The binder covers an arginine-rich helix near the C-terminus of a Pseudomonadaceae antitoxin VbhA domain-containing protein, along with the tail that follows it and a neighbouring patch around a short loop. It is an antibody Fv. All structures here are computed, as is every verdict on whether a mutation helps binding, harms it or makes no difference.

Target: MTGTQVRQQLLEAEARTWLRKGYTSPERIEELREFIGKKRGSAAVEQLVEEMRRQWGRRRDWLTPGGDGA

Starting design: VH: EVKLEESGGGLVQPGGSMKLSCVASGITFSDYLMSWVRQSPEKGLEWVAEILKKSRNYATHYAASVKGRFTISRDDSKSSVYLQMNNLRPEDTGIYYCTTISKDNGAMEYWGQGTSLTVSS VL: DIVLTQSPASLAVSLGQRATISCRASESSGGNVFEQLNWFQQRPGQPPKLLIYAVSSLNSGVPARFSGSGSGTDFSLNIHPMEEDDTAMYFCQQDENNVWTFGGGTKLEIK

Modelled complex:
């Protein structure tokens, strides 16, 4: 497994974690932008939010139905 | 090159049955969620059914218009997805496509060329 | 179930000009910013081809002259500049929960 593949897998796992916490509304995403943006810069937060968008589209692959209302 | 090839369509009388097949190549089939979508001049594109992968217990979902009459299934060892259609009605007439749900973005990315079903008396 | 209404039903656009196709959803996704509104192109005699996913994301291999935008209940597909090969039917699609819904389609042709 390459270093690029490991970084992508970590990004996907992080995105899924925020989505499980219910970070899908404008207010929640702005909180995320502020928090992550200050720690890792604006490029990193936009990369994470973009990955969250992709993982939401893929939610059939990983999201537990009914038990994960957030 | 990804290829999806549907087969099994044809002419059938109302109340009859038909089974469609779709064989995939150029992908690791077991990693993909699969779906059937049909198309007719009257209704346009209409989602029919989906089946999830093994890690999701092969869960299935159906459009309300076909629930109870159609059954989607898959055989990962044959890279194939199936649609068993019972109690067919004229409004089931159309071109039936199999599609993959992309493991990258969750959209319907790859489509077959379709197989034609005509339900007519 | 969500109903997707496309407009116009038919559109003729001169080569090199801008084509805009609208898709209106009967209800919003409830404040979720990760809307899964997709766009498909279908040329005569061919299956649909994915152009845009998640409102504005360009699918791999699709020319940059295609773009998507919108939020809530109002979404658009934009094609600029219009080329001869863009003569096709265009469909929006929404993925909400375990249900996929397609719009009625828009026929786009060269004026």
């Amino acid at each position: 497994m390459t270093g690029t593949q490991v970084r992508q897998q970590l990004l996907e796992a992080e995105a899924r974690t925020w989505l499980r916490k219910g970070y899908t509304s404008p207010e929640r995403i702005e909180e995320l932008r502020e928090f992550i943006g200050k720690k890792r810069g604006s490029a990193a937060v936009e990369q994470l939010v973009e990955e969250m968008r992709r993982q939401w589209g893929r939610r059939r692959d990983w999201l537990t139905p009914g038990g994960d209302g957030a | 090159e990804v290829k999806l090839e549907e087969s099994g369509g044809g002419l059938v009388q109302p109340g009859g049955s038909m089974k469609l097949s779709c064989v995939a190549s150029g992908i690791t089939f077991s990693d993909y969620l699969m779906s059937w979508v049909r198309q007719s001049p009257e209704k346009g594109l209409e989602w029919v059914a989906e089946i999830l992968k093994k890690s999701r217990n092969y869960a299935t979902h159906y459009a309300a218009s076909v629930k109870g009459r159609f059954t989607i299934s898959r055989d990962d060892s044959k890279s194939s997805v199936y649609l068993q259609m019972n109690n067919l009605r004229p409004e089931d007439t159309g071109i039936y496509y199999c599609t993959t749900i992309s493991k990258d973005n969750g959209a319907m990315e790859y489509w077959g060329q379709g197989t034609s079903l005509t339900v007519s008396s | 179930d969500i109903v997707l209404t496309q407009s116009p039903a038919s559109l003729a656009v001169s080569l090199g000009q801008r084509a805009t196709i609208s898709c209106r959803a009967s209800e919003s996704s409830g404040g979720n910013v990760f809307e899964q509104l997709n766009w498909f192109q279908q040329r005569p005699g061919q299956p649909p081809k994915l152009l845009i996913y998640a409102v504005s994301s360009l699918n791999s291999g699709v020319p940059a002259r295609f773009s998507g935008s919108g939020s809530g209940t109002d979404f658009s597909l934009n094609i600029h500049p219009m080329e001869e090969d863009d003569t096709a039917m265009y469909f929006c699609q929404q993925d909400e929960n375990n249900v996929w819904t397609f719009g009625g389609g828009t026929k786009l042709e060269i004026k």

Binder residues carry HC or LC for the heavy or light chain and are numbered sequentially along each chain; residues without a prefix belong to the target. At the outset, LC F34 in CDR-L1 lies among L19, T24, I29, M52, R53 and W56. Further along the helix, R60 is flanked by HC L33 and LC W100 and forms salt bridges with HC E50 and LC D95. Each step mutates the incumbent, the best design up to that point.

Step 1 is HC N105Q/LC F34L/LC W100D, and modelling places it far below the incumbent. Leucine at LC 34 keeps most of the ring's partners but no longer reaches L19, and nearby LC V33 loses its backbone hydrogen bond to T24. In CDR-L3, LC D100 trades tryptophan's packing against R60 for a salt bridge, while HC Q105 stays peripheral. Added charge pairing apparently cannot make up for the lost aromatic surface, though the mutations are not tested separately.

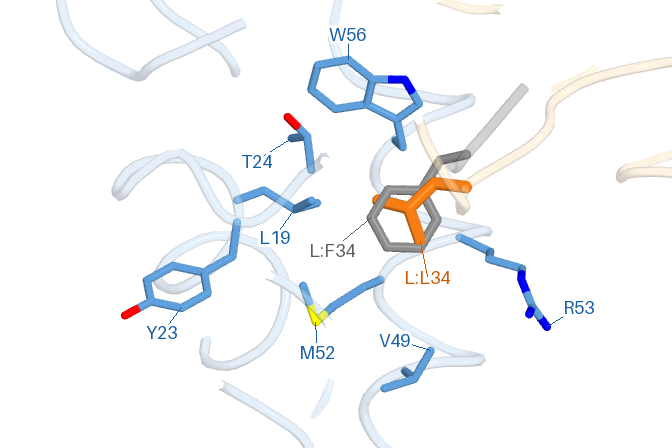
LC F34L near L19, T24, M52, R53 and W56, with the old side chain gray, the new one orange and target residues blue. Throughout, dashed lines are the polar contacts of just the one model drawn; the text counts only contacts that most of the models share.

For step 2, HC R56L/HC N105W/LC D95W, the predicted takeaway is that binding deteriorates sharply. In the incumbent, HC R56 of CDR-H2 hydrogen-bonds to the backbone of R60 and L63, and LC D95 pairs with R59 and R60. Neither hydrophobic replacement can supply those side-chain interactions, which may explain the loss. The variant cannot be placed reliably on the target, so its contacts are unknown.

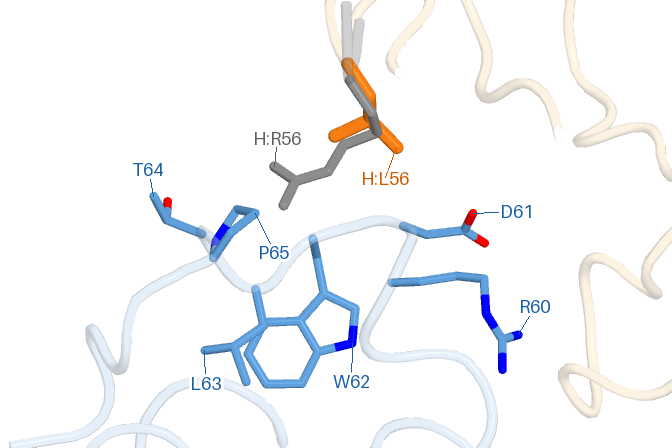
HC R56L beside the target stretch from R60 to P65.

If LC N98L is made, as in step 3, the binder is expected to bind the target better. The CDR-L3 asparagine only grazes R60. Leucine rests against both R59 and R60 and bonds to R60 through its backbone, while LC E96 gains a backbone hydrogen bond to R59. Arginine has a long aliphatic stem, and leucine plausibly uses it to settle the loop. This design becomes the incumbent.

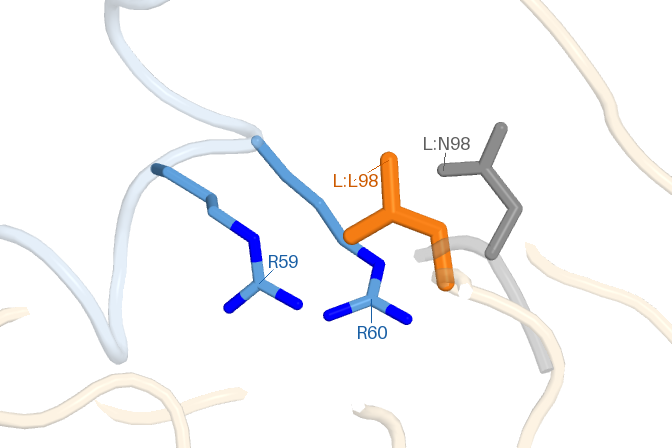
LC N98L with R59 and R60.

Step 4 assesses HC L33S/HC N105F/HC G106S, whose computed binding is much weaker than the incumbent's. Serine at HC 33 in CDR-H1 gives up leucine's contact with R60. In CDR-H3, HC S106 adds hydrogen bonds to G57 and R60 where glycine hardly made contact, and HC F105 only skims the helix. The bond from LC E96 to R59 disappears. The new polar contacts seem a poor exchange for the packing and bonding lost.

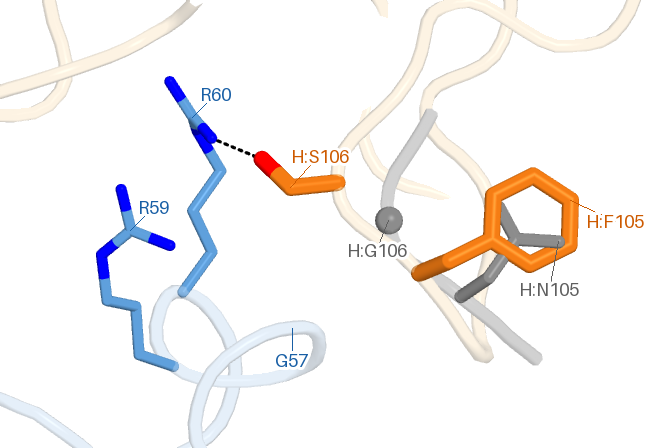
HC G106S/HC N105F near G57, R59 and R60, with the old binder laid onto the new pose.

In step 5, HC K103R leaves predicted binding about where it was. This CDR-H3 residue hydrogen-bonds to R58 through its backbone both before and after, so exchanging one long basic side chain for another probably matters little. The incumbent keeps lysine.

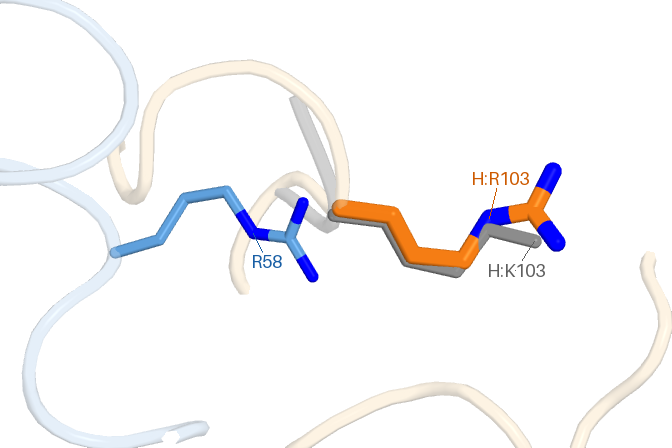
HC K103R beside R58.

In this binder, step 6's HC L52Y/HC G106T/LC G31Q greatly reduces modelled binding. HC Y52 meets R60 more fully than leucine does, HC T106 sits against G57, and LC Q31 brushes the stretch from T24 to E27. However, LC N32 loses T24, LC V33 loses S25, and LC L98 loses its hydrogen bond to R60. Replacing the glycines may constrain loops that need their flexibility, though the tyrosine could also be responsible.

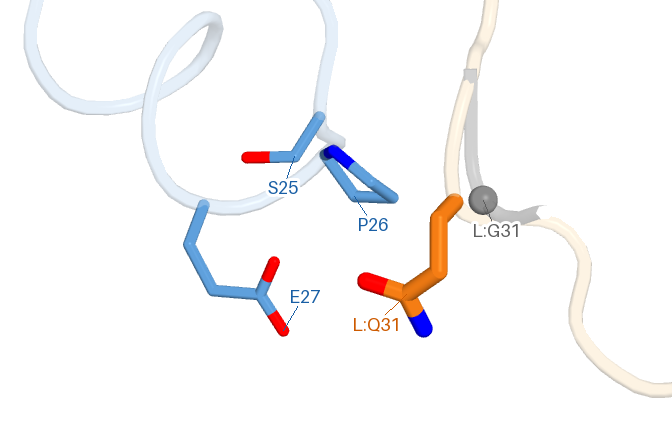
LC G31Q alongside S25, P26 and E27.

Modelling of LC N32F, step 7, puts it far beneath the incumbent. Phenylalanine touches T24 and W56 just as asparagine does, so the local contacts do not explain the drop. The visible losses are in CDR-L3, where LC E96 and LC L98 no longer make their backbone bonds to R59 and R60. A bulky ring in CDR-L1 may shift how the whole light chain sits.

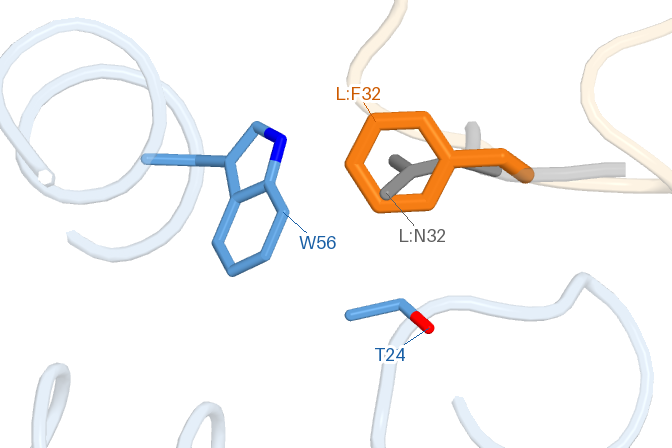
LC N32F with T24 and W56.

The forecast for step 8, HC L33F/LC N32D/LC Y53F, is that binding falls steeply. HC F33 retains R60 and reaches D61, but LC D32 leaves T24 and W56 for P26, and the framework residue LC F53 loses tyrosine's faint contact with R53. The same CDR-L3 bonds vanish as in step 7, and LC L98 also parts from R59. Since aspartate is about the size of asparagine, LC 32 may be sensitive to more than bulk, although the other mutations cloud the comparison.

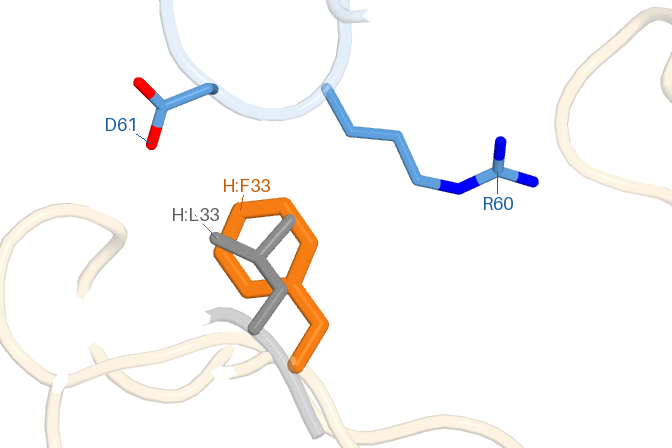
HC L33F with R60 and D61.

With LC L98W in step 9, the binder should bind about equally well, according to the prediction. Tryptophan preserves leucine's contacts with R59 and R60 and extends to L63 and P65. HC R56 gains a hydrogen bond to T64, while LC E96 loses its bond to R59. There is room for a large residue here, but the extra reach along the tail brings no clear benefit, and leucine stays.

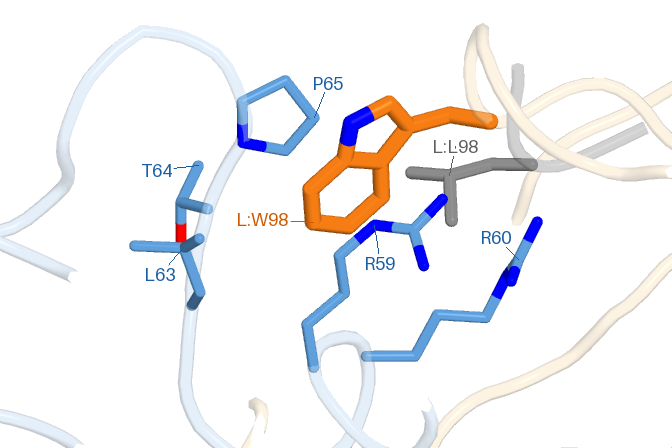
LC L98W with R59, R60, L63, T64 and P65.

Step 10 examines HC D104Y/HC N105H/LC A54Q, for which computed binding is stronger than the incumbent's. In CDR-L2, alanine simply rests against R53; glutamine keeps that contact and adds hydrogen bonds involving the backbone of each partner. HC Y104 and HC H105 remain in light contact around R54 and R58, like their predecessors, and LC Q36 loses W56. The new bonds to R53 are the most visible gain, but the step does not isolate a cause. All three mutations are carried forward.

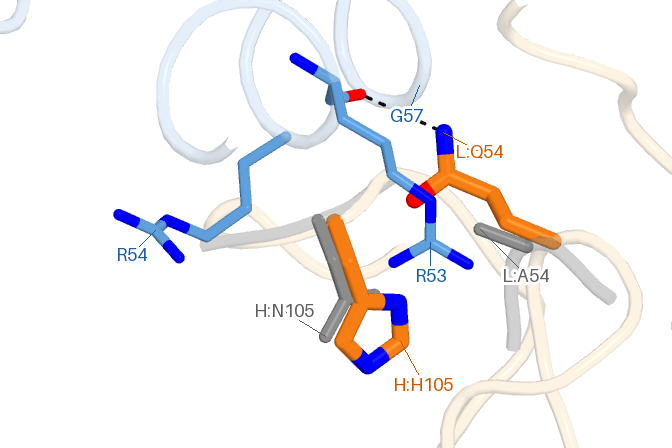
LC A54Q/HC N105H near R53, R54 and G57.

Placed in the new incumbent, step 11's HC L33E/LC G31H/LC Y53W shifts predicted binding unfavorably. HC L33 now touches D61 as well as R60, and glutamate keeps the R60 contact while bringing a negative charge close to D61. LC W53 gains packing with R53 and R54, and LC H31 remains marginal. Repulsion from D61 is a plausible cost, since even this basic surface has an acidic spot.

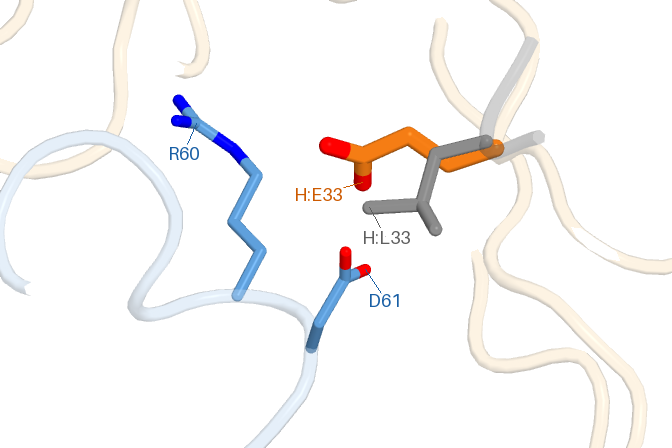
HC L33E beside R60 and D61.

Step 12, LC Q54A/LC E96R/LC L98N, makes no real difference to modelled binding, although it reverses two adopted mutations. LC A54 keeps its packing and its own backbone bond to R53. LC N98 replaces leucine's packing with a hydrogen bond to R59 and retains the backbone bond to R60, while LC R96 loses glutamate's bond to R59. HC Y104 and HC H105 close in on R54, perhaps compensating, as the salt bridge from HC K53 to D61 lapses. Neither LC Q54 nor LC L98 looks indispensable in this setting, but the incumbent stands.

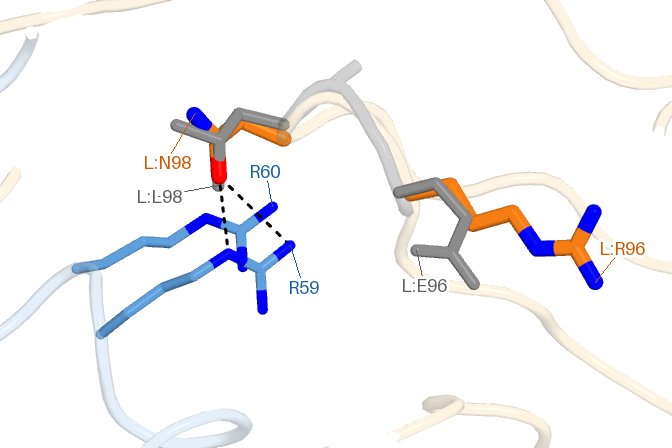
LC L98N/LC E96R with R59 and R60.

The calculation for step 13, LC L37M, sets it about level with the incumbent. Neither side chain at this CDR-L1 position makes lasting contact with the target, which fits a neutral hydrophobic swap. It is not adopted.

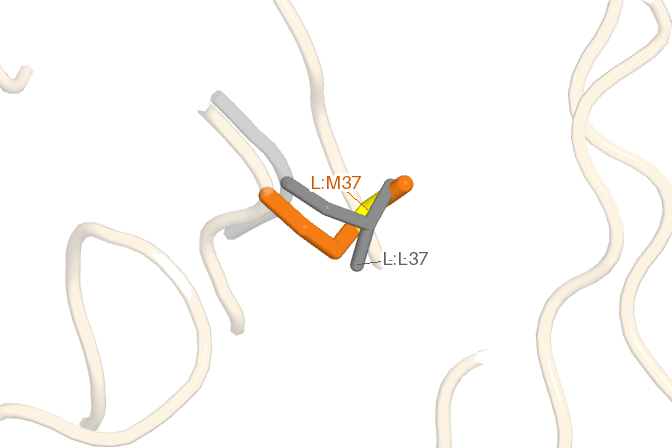
LC L37M, with no target residue close enough to be drawn.

For LC Q54A/LC E96Q/LC L98N in step 14, the expectation is that binding holds roughly steady. The contacts resemble those of step 12, including the closer approach of CDR-H3 to R54, except that LC A54 makes no hydrogen bond to R53. LC Q96 only grazes R59. Neutral and positive residues at LC 96 fare alike, suggesting that its charge matters little. The incumbent is unchanged.

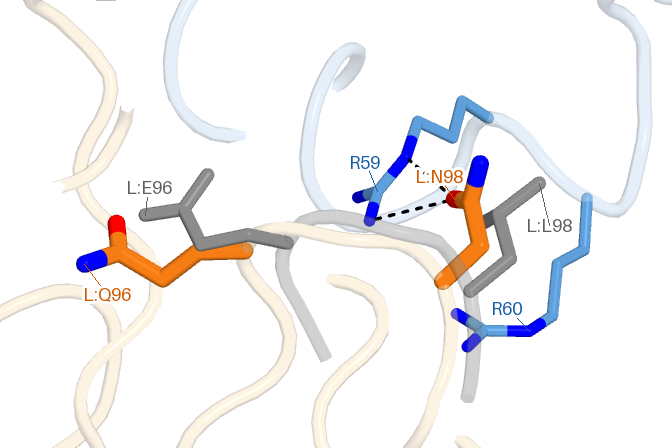
LC L98N/LC E96Q with R59 and R60.

If step 15's HC L33N/HC Y104R/HC G106K is introduced, the binder is predicted to bind far worse. HC N33 hydrogen-bonds to D61 but abandons R60, and LC D95 also loses packing against R60. HC R104 puts a positive charge near R54 in place of tyrosine's light contact, and HC K106 finds no stable partner. Charge repulsion and looser packing around R60 are both likely contributors.

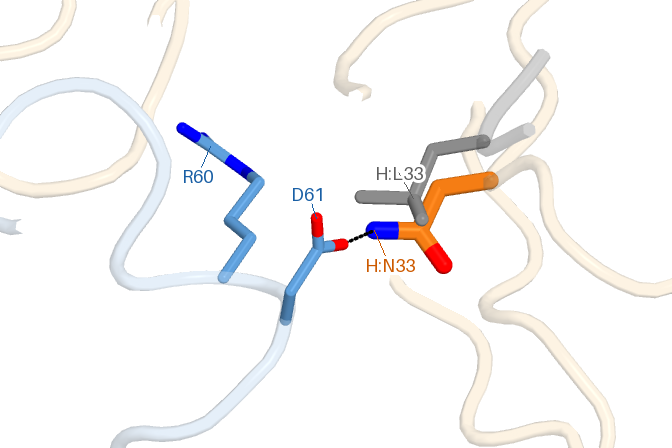
HC L33N near R60 and D61.

The variant in step 16 is HC L33F/HC H105Y/LC S57D, and its modelled binding is weaker than the incumbent's. HC F33 has the same partners as leucine, HC Y105 stays as peripheral as histidine, and LC D57 in CDR-L2 turns serine's hydrogen bond with R53 into a salt bridge. These contacts do not account for the decline. HC L33F also appears in step 8, but never alone.

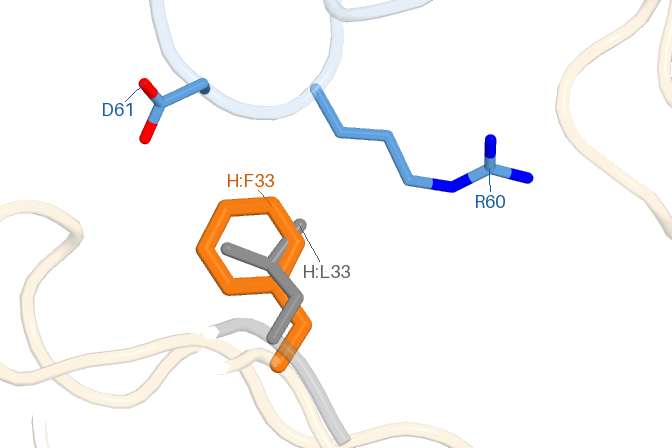
HC L33F against R60 and D61.

HC I101N, in step 17, leaves computed binding essentially in place. Isoleucine in CDR-H3 just brushes R60, and asparagine has no consistent contact. D61 exchanges its salt bridge with HC K53 for one with HC K103, and HC Y104 bonds to R54, while HC L33 loses D61 and LC D95 loses packing with R60. The gains and losses appear to cancel, and isoleucine is kept.

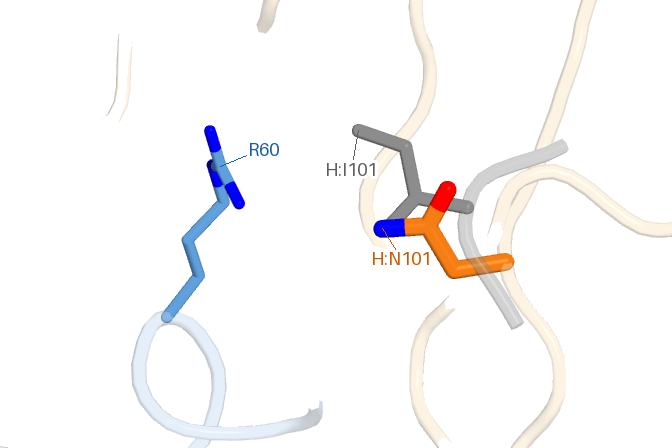
HC I101N near R60.

The best design overall is the one from step 10, which carries HC D104Y/HC N105H/LC A54Q/LC N98L. It is predicted to bind far better than the starting design, and its interface is modelled with confidence.

Final design: VH: EVKLEESGGGLVQPGGSMKLSCVASGITFSDYLMSWVRQSPEKGLEWVAEILKKSRNYATHYAASVKGRFTISRDDSKSSVYLQMNNLRPEDTGIYYCTTISKYHGAMEYWGQGTSLTVSS VL: DIVLTQSPASLAVSLGQRATISCRASESSGGNVFEQLNWFQQRPGQPPKLLIYQVSSLNSGVPARFSGSGSGTDFSLNIHPMEEDDTAMYFCQQDENLVWTFGGGTKLEIK

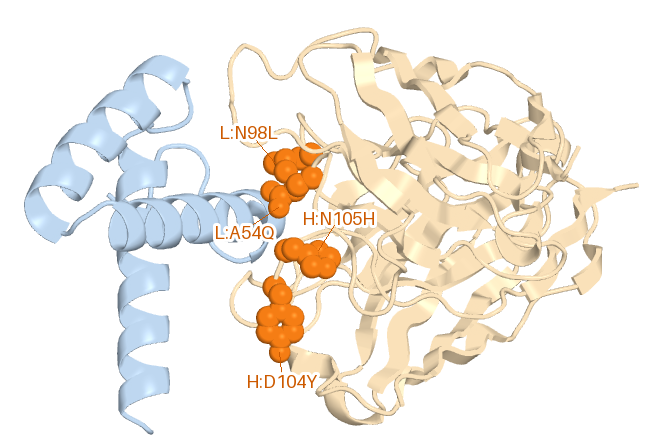
The final complex, with the target pale blue, the binder pale orange and side chains that differ from the start shown as orange spheres.

The predictions favor a binder that holds two areas of this target. At the patch around T24 and W56, they favor an aromatic LC F34 reaching L19, the backbone bond from LC V33 to T24, and asparagine at LC 32, where phenylalanine alone is very costly. At R60, they favor acidic partners at HC E50 and LC D95 together with packing from HC L33 and LC W100, while HC R56 holds the tail's backbone. Support for most of these comes from contacts and combined mutations. LC 98 improves with leucine and accepts tryptophan, although asparagine serves in later combinations. Along R53 and R54, the favored set is LC Q54, HC Y104 and HC H105, with glutamine apparently replaceable.

The predictions argue against replacing HC L33 or HC G106, since every variant that does so loses ground, albeit always alongside other mutations. They also discourage placing like charges beside R54 or D61, and assuming that a new salt bridge to this arginine-rich helix will pay off. LC 37, LC 96, HC 101 and HC 103 tolerate the substitutions tried, with no predicted gain.